A phenylalanine in a loop of the target lay at the heart of the binding site, with hydrophobic side chains from the binder's CDR3 gathered around it. The target was a Deferribacterales protein containing a calcium/calmodulin-dependent protein kinase II association domain, and the binder was a 122-residue nanobody.

Target sequence: MNEKSLWKFLEKHLNAIYSGDFKTYEETSHKDLTLYEWFVAPHRIEGLSFHKFMMENNWASTHDGFNIHLTNKKAQVYNDTAILTYTLIISYKNEGKIEHKVVNETRVVIKFGNTLKVVHVHKSPGK

Starting nanobody sequence: QVQLVESGGGLVQPGGSLRLSCAASGFLFSKQLTGWYRQAPGKQRELVARFITPDEAYYADSVKGRFTISGDNAKNTVYLQMNSLKPEDTAVYYCNALKFISLDGVVFREYWGQGTQVTVSS

Computed backbone of the complex, before any changes:
């Protein structure tokens, strides 16, 4: 695995989430996915069901107008396993104002044959 | 305007049962991440139960097996069935909802009810 291809894969995966493209999100995720997402529950979440439900049911009030930017990027590669850490900056329009959200994220990516899949996600609040 | 109104609290003996209700106006519970928190005197507010999807719920370890979250979309109401109540369940119980703005879930607004008192004592 090379670092450029890992960040390209991550961009594909993140763009699927923010555009509500569940097919691509599912294709880039392992079925055994685990997540820590503090806003859902204070314990490990398993599988794709939460994000599937959000994407299929339009739970978000706004689908367009988001800009995402990755900073503080680091890739740690160990054979077929990569740990990607970064700070995500999300810009969006809310009630006529431009607002920003900062989230620190870890995604663990494994190569399975010729494909990459996200197997673990950890999110924590940023500034 | 979003309003969440809890009801069903009260005084109950250890081992007893109560059912809390939370009625919403200004949005649909079926479209939001909905749950129950509690706060005992001198303690931090803690998540007790939360719908993750319509078919999946989180429960705190301290209430698992005794409490059940459920909903009635026709009444736009969420319930907390509390069985086998213990003195340590004494707290103000709050209805909570997250209205997501982003599909990744990290951008959201949070709404709270005013709370309903539950007291478990002999």
């Amino acid at each position: 695995m090379n670092e450029k291809s890992l960040w390209k894969f991550l961009e594909k995966h993140l763009n699927a989430i923010y555009s509500g493209d569940f097919k691509t999100y599912e294709e880039t995720s392992h079925k055994d996915l685990t997540l820590y997402e503090w806003f859902v529950a204070p314990h490990r979440i398993e599988g794709l069901s939460f994000h599937k439900f959000m994407m299929e049911n339009n739970w978000a009030s706004t689908h367009d107008g988001f800009n995402i930017h990755l900073t503080n990027k680091k890739a740690q590669v160990y054979n077929d396993t990569a740990i990607l850490t970064y700070t995500l900056i999300i810009s969006y329009k809310n009630e006529g104002k431009i607002e920003h959200k900062v989230v620190n994220e870890t995604r663990v990516v494994i190569k399975f044959g010729n494909t990459l899949k996200v197997v673990h996600v950890h999110k924590s609040p940023g500034k | 305007q979003v309003q969440l109104v809890e009801s069903g609290g009260g005084l109950v003996q250890p081992g007893g049962s109560l059912r809390l209700s939370c009625a919403a106006s200004g949005f649909l519970f079926s479209k939001q991440l909905t749950g129950w928190y509690r706060q005992a005197p001198g303690k931090q507010r803690e998540l007790v139960a939360r719908f993750i999807t319509p078919d999946e719920a989180y429960y705190a370890d301290s209430v698992k097996g005794r409490f059940t979250i459920s909903g009635d979309n026709a009444k736009n109401t969420v319930y907390l069935q509390m069985n086998s109540l213990k003195p340590e369940d004494t707290a103000v119980y709050y209805c909570n909802a997250l209205k997501f703005i982003s599909l990744d879930g990290v951008v959201f607004r949070e709404y709270w009810g005013q709370g309903t008192q539950v007291t478990v004592s002999s």

All structures and outcomes here were predicted computationally and were not verified by experiment. Residues were numbered sequentially along each chain, without an antibody scheme, making that phenylalanine F39. CDR3 also reached target Y18, W59 and Y92, while CDR2 lay along the target's F39 to H43 loop and the helix bearing S49, F50 and F53.

Trial 1 made the change R109->Y in CDR3, where the arginine had a hydrogen bond to target N94 and a salt bridge with E95. Predicted binding was essentially unchanged, and the starting design was retained. The tyrosine kept the bond to N94, and binder I101 gained contact with target F66. The salt bridge therefore appeared dispensable.

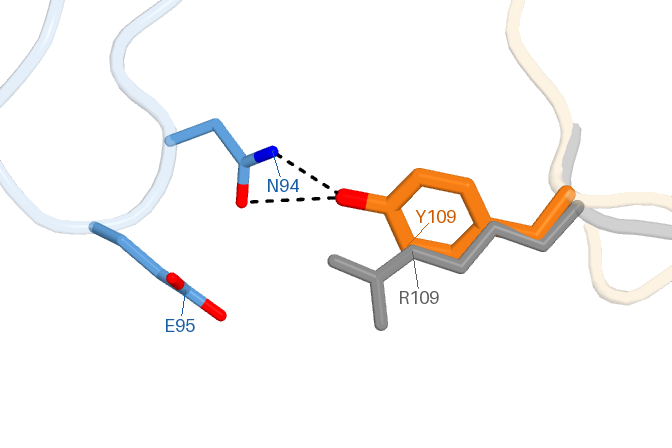
R109->Y, with the old side chain in gray, the new one in orange, and target N94 and E95 in blue. Here and below, any dashes link polar atoms that lie close in one sampled model; the text follows the consensus of the predictions, so the two can differ.

Trial 2 combined Y58->R/S102->H. In CDR2, Y58 had rested on target A41, P42 and H43, while S102 in CDR3 had touched target F66. The pair was predicted to diminish binding greatly and was discarded. The nanobody could no longer be placed reliably on the target, so no new contacts could be read, and neither change could be blamed alone.

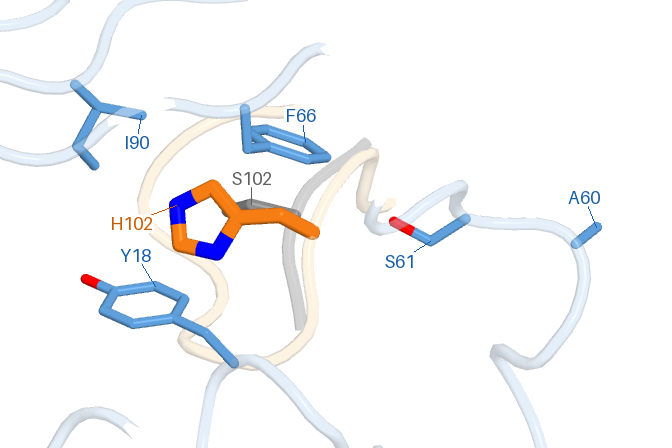
The S102->H change with target Y18, A60, S61, F66 and I90.

In trial 3, I52->F enlarged a CDR2 residue that lay against target V40 and F50. The change was predicted to be neutral and was not kept. The phenylalanine touched only V40, but binder L33 picked up both V40 and F50, perhaps compensating. A backbone hydrogen bond between binder F100 and target S61 also disappeared, at no evident net cost.

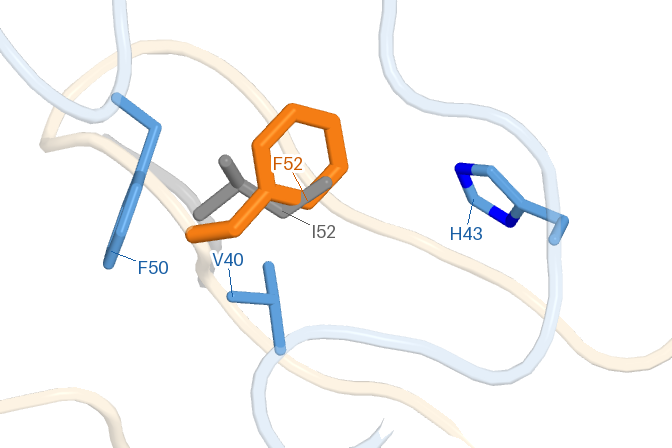
I52->F beside target V40, H43 and F50.

Trial 4 tested F100->W in CDR3. The phenylalanine had contacted target F39, F50, M54 and W59, and its backbone had bonded to that of S61. Predicted binding was reduced, so F100 stayed. Of those partners the tryptophan retained only M54, and binder L98 lost its contact with target F39. The larger ring probably fitted this hydrophobic cluster poorly and disturbed its neighbours.

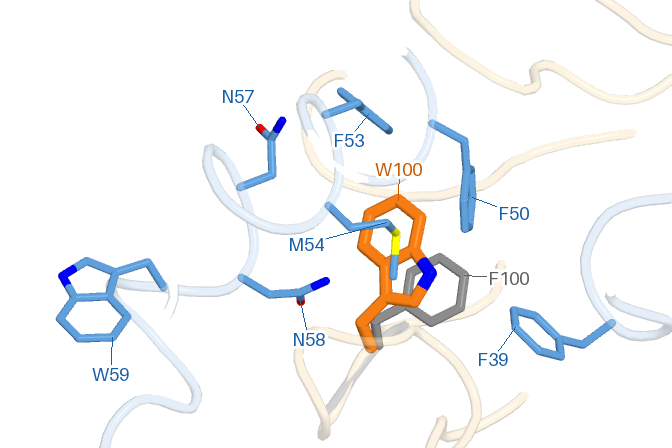
F100->W among target F39, F50, F53, M54 and W59.

Trial 5 introduced G105->M at a CDR3 glycine that had only grazed target F39 and M54. This was predicted to be deleterious and was dropped. The methionine reached target F39, F50, H51 and M54, while binder R109 lost its hydrogen bond to target N94. The added packing may have come at the expense of a loop shape that glycine allowed.

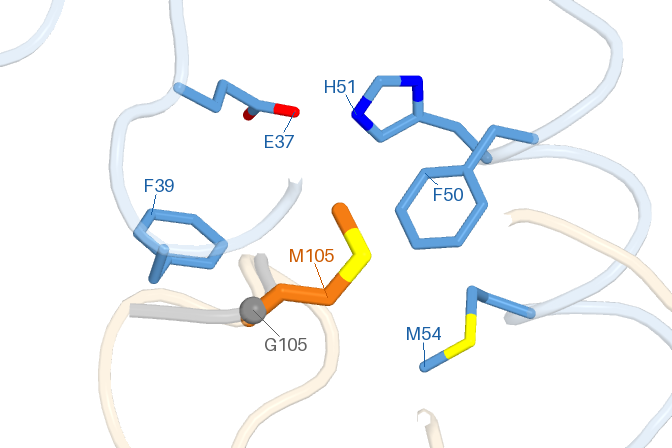
G105->M with target F39, F50, H51 and M54.

Trial 6 made the neighbouring change D104->G. The aspartate had lain against target Y18 and hydrogen-bonded to it, sat close to the like-charged E105, and bonded through its backbone to K123. Predicted binding was improved, and this became the best design so far. The glycine preserved the bond to K123, while binder S102 gained contact with target Y18 and binder L103 with target M54. Relief of charge repulsion, together with a more pliable turn, plausibly outweighed the lost hydrogen bond.

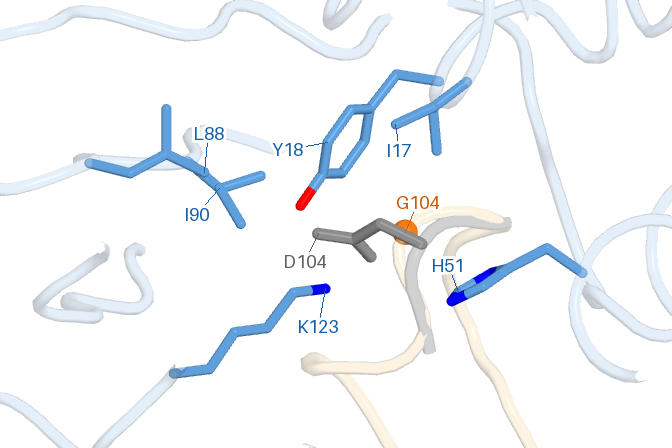
D104->G near target I17, Y18, I90 and K123.

Trial 7 applied F100->W to the design carrying G104, in which F100 touched target F39, F50, M54, W59 and A60 and retained its backbone bond to S61. The change was predicted to diminish binding and was rejected. This time the tryptophan held only F39 and F50. In both backgrounds it gave up W59 and S61, suggesting that it could not span the cluster as phenylalanine did.

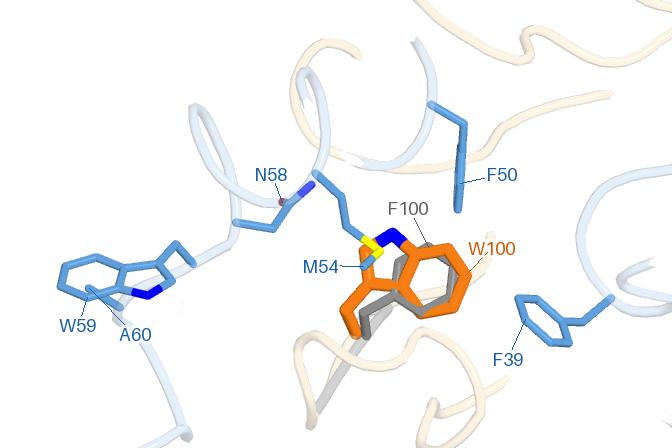
F100->W with target F39, F50, M54, W59 and A60.

Trial 8 paired I101->L/S102->T in CDR3, where I101 had touched target Y92 and S102 had touched target Y18 and F66. Together they were predicted to boost binding, and both were carried forward. The leucine still met Y92, and the threonine still met Y18. These contacts did not explain the gain, and neither change was tested alone.

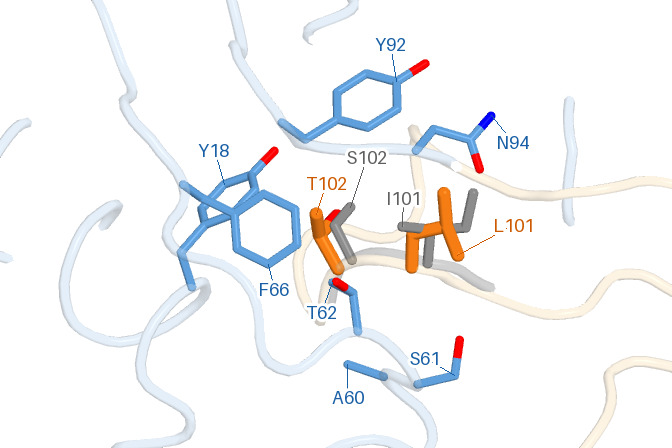
I101->L/S102->T with target Y18, F66, Y92 and N94.

In trial 9, T53->P replaced a CDR2 threonine that had leaned on target S49. The change was predicted to be beneficial and joined the best design so far. The proline nestled against target F50, F53 and W59, and binder P54 took over the contact with S49. Binder E56 lost its hydrogen bond to S49, and binder F100 lost contact with F50. Proline's nonpolar ring packs well against aromatic faces and stiffens a loop, which probably more than repaid those losses.

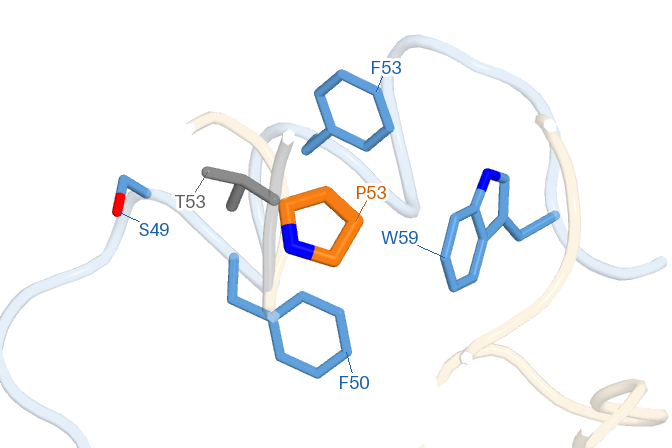
T53->P with target S49, F50, F53 and W59.

Trial 10 examined T102->F, at a threonine that by then touched both Y18 and F66 of the target. Predicted binding stayed about the same, and T102 was retained. The phenylalanine added target H63, I90 and Y92 to those partners, while binder V106 lost target W38. The position evidently had room for a large ring, but wider contact brought no net advantage.

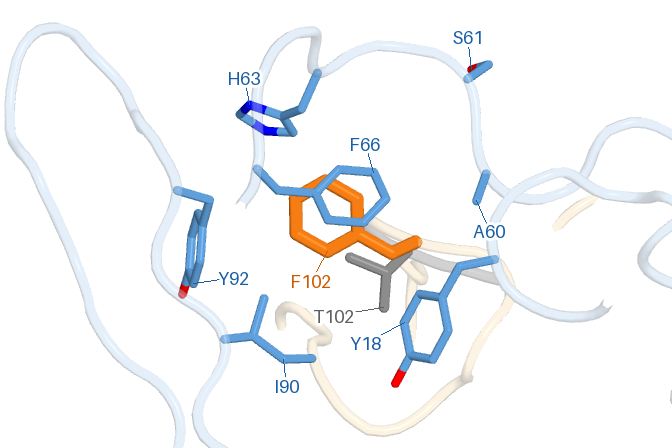
T102->F among target Y18, H63, F66, I90 and Y92.

Trial 11 combined K31->S/P54->Y. In CDR1, K31 had lain against target W59, and P54 in CDR2 had contacted target S49 and F53. The combination reduced predicted binding and was set aside. The serine made no lasting contact with the target, whereas the tyrosine kept the proline's partners, added target K52 and hydrogen-bonded to target E56. Losing the W59 contact was a plausible cause, although the two changes were not separated.

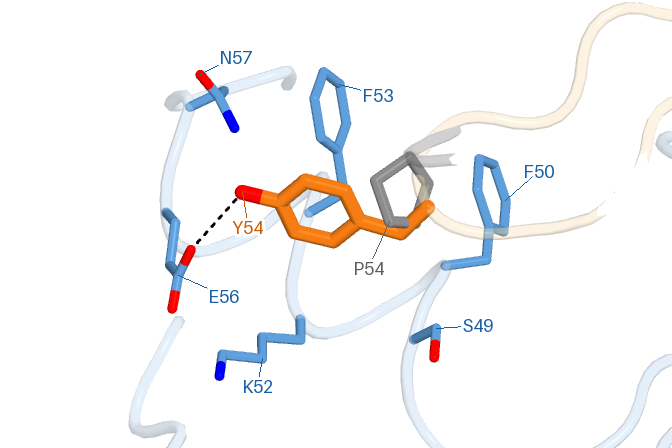
The P54->Y change with target S49, K52, F53 and E56.

Trial 12 made the single change K31->P, replacing the same lysine beside target W59. It was predicted to be deleterious, and K31 remained. The proline touched target F53 instead, and binder S30 lost its backbone hydrogen bond to W59. A new contact between framework residue L47 and target P42 did not make up the difference. Proline probably reshaped CDR1 and drew it away from the tryptophan.

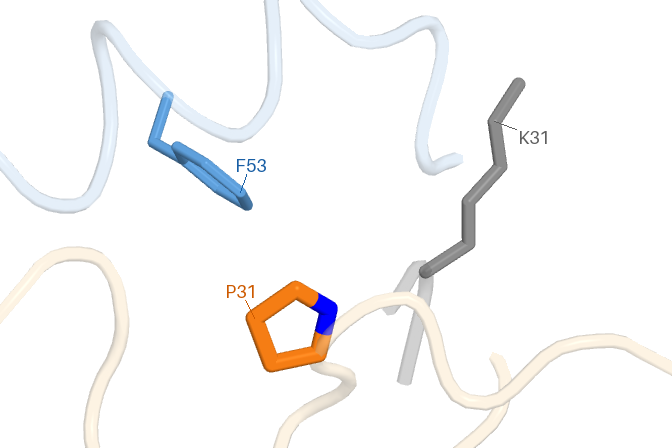
K31->P near target F53, with the earlier binder superimposed on the new pose.

In trial 13, L98->F altered a CDR3 leucine that sat against target F39. Predicted binding was reduced, and the leucine was kept. The new ring also touched F39, so the contacts offered no explanation. The space may simply have suited a smaller, more flexible side chain.

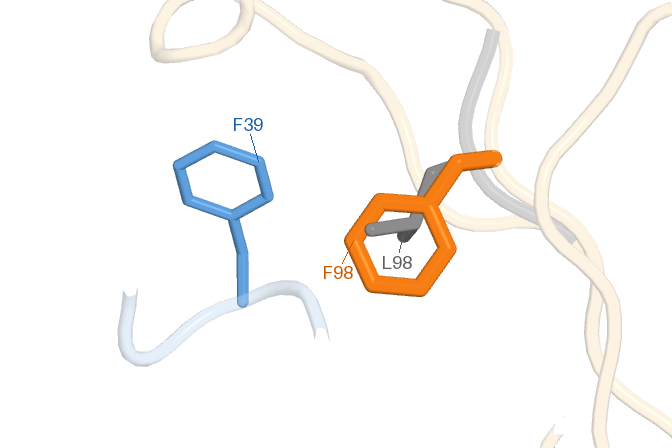
L98->F next to target F39.

Trial 14 tested P53->N, at the binder proline that contacted target F50, F53 and W59. This was predicted to diminish binding and was not adopted. The asparagine exchanged that packing for a hydrogen bond to target S49, and binder R50 lost its bond to the backbone of target V40. Like the original threonine, it engaged S49 and missed the aromatic patch, supporting the inference that the patch was the more valuable partner.

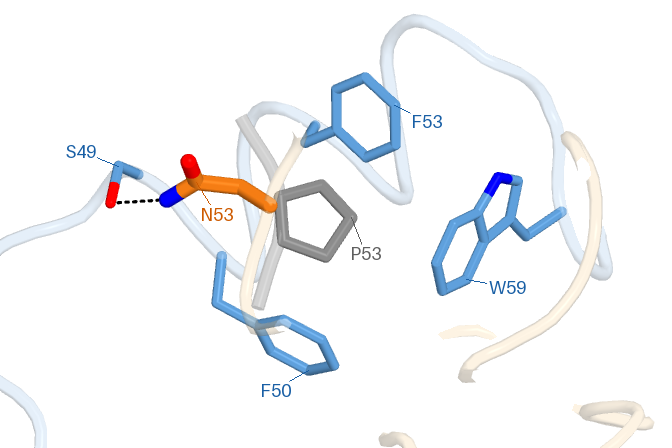
P53->N with target S49, F50, F53 and W59.

Trial 15 joined K31->D/Y58->S, where K31 had touched target W59 and Y58 had covered target A41, P42 and H43. The pair was predicted to be deleterious, leaving the best design so far in place. The aspartate still touched W59, but the serine made only a hydrogen bond to H43. Binder L47 gained contact with target P42, and binder F100 regained backbone bonding to target S61. Removing the tyrosine's broad surface may have been costly, though the charge reversal at position 31 could also have contributed.

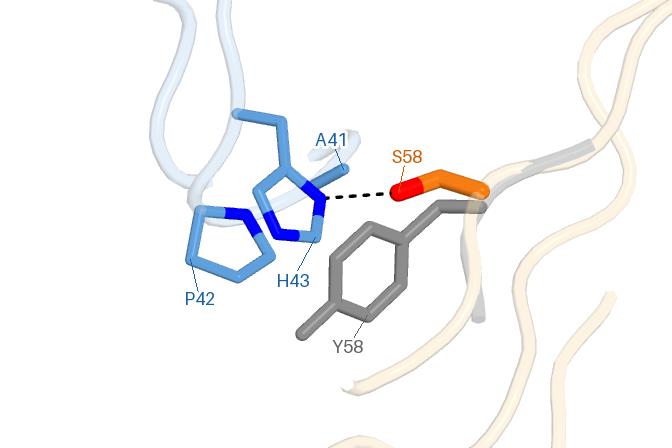
The Y58->S change with target A41, P42 and H43.

Trial 16 introduced P54->K, at the binder proline lying against target S49 and F53. The predicted effect on binding was neutral, and P54 was retained. The lysine kept both partners. Nearby, binder D55 gained a hydrogen bond to the backbone of target E46, while binder R50 lost its bond to that of F39, shifts that may have offset each other.

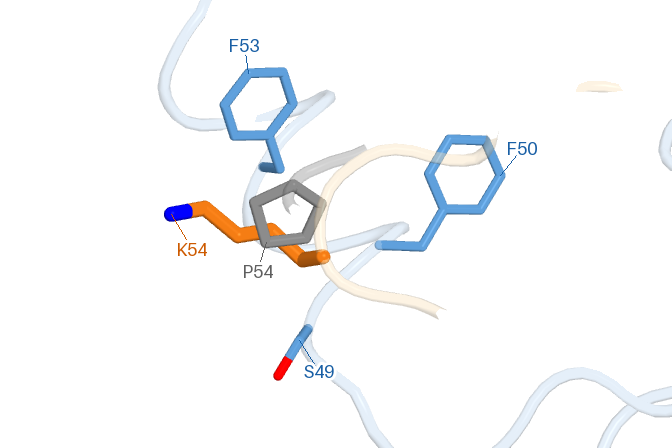
P54->K beside target S49, F50 and F53.

The best design overall emerged from trial 9 and carried T53->P/I101->L/S102->T/D104->G. Its predicted binding was greatly improved over that of the starting nanobody, and its interface was modelled with confidence.

Final nanobody sequence: QVQLVESGGGLVQPGGSLRLSCAASGFLFSKQLTGWYRQAPGKQRELVARFIPPDEAYYADSVKGRFTISGDNAKNTVYLQMNSLKPEDTAVYYCNALKFLTLGGVVFREYWGQGTQVTVSS

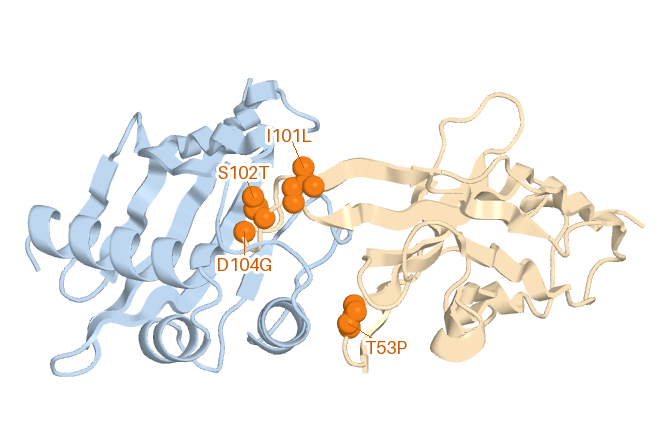
The final complex, with the target in pale blue, the binder in pale orange, and the side chains that differ from the start as orange spheres.

Taken together, the predictions favored a binder that covered the target's F39, F50, F53, M54 and W59 with nonpolar side chains of well-matched size. On the binder, this meant leucine at 98, phenylalanine at 100 and proline at 53, with V106 and F108 completing the packing around target F39. Glycine was preferred at 104, where aspartate had sat near target E105, and at 105. The L101 and T102 pair was favored beside target Y92 and Y18. Around this core, binder S30 and K31 held target W59, binder R50 bonded to the backbone of target F39 and V40, and binder Y58 covered target A41 to H43.

The predictions argued against extra bulk at binder positions 98, 100 and 105, an acidic residue at 104, a small polar residue at 53, and proline at 31. Every design that replaced K31 or Y58 fared worse, although Y58 was never changed alone. Positions 52, 54, 102 and 109 each tolerated a substitution without benefit. Added contacts were thus no guarantee of better predicted binding, which seemed to depend more on close fit to the target's aromatic surface and on avoiding like charges.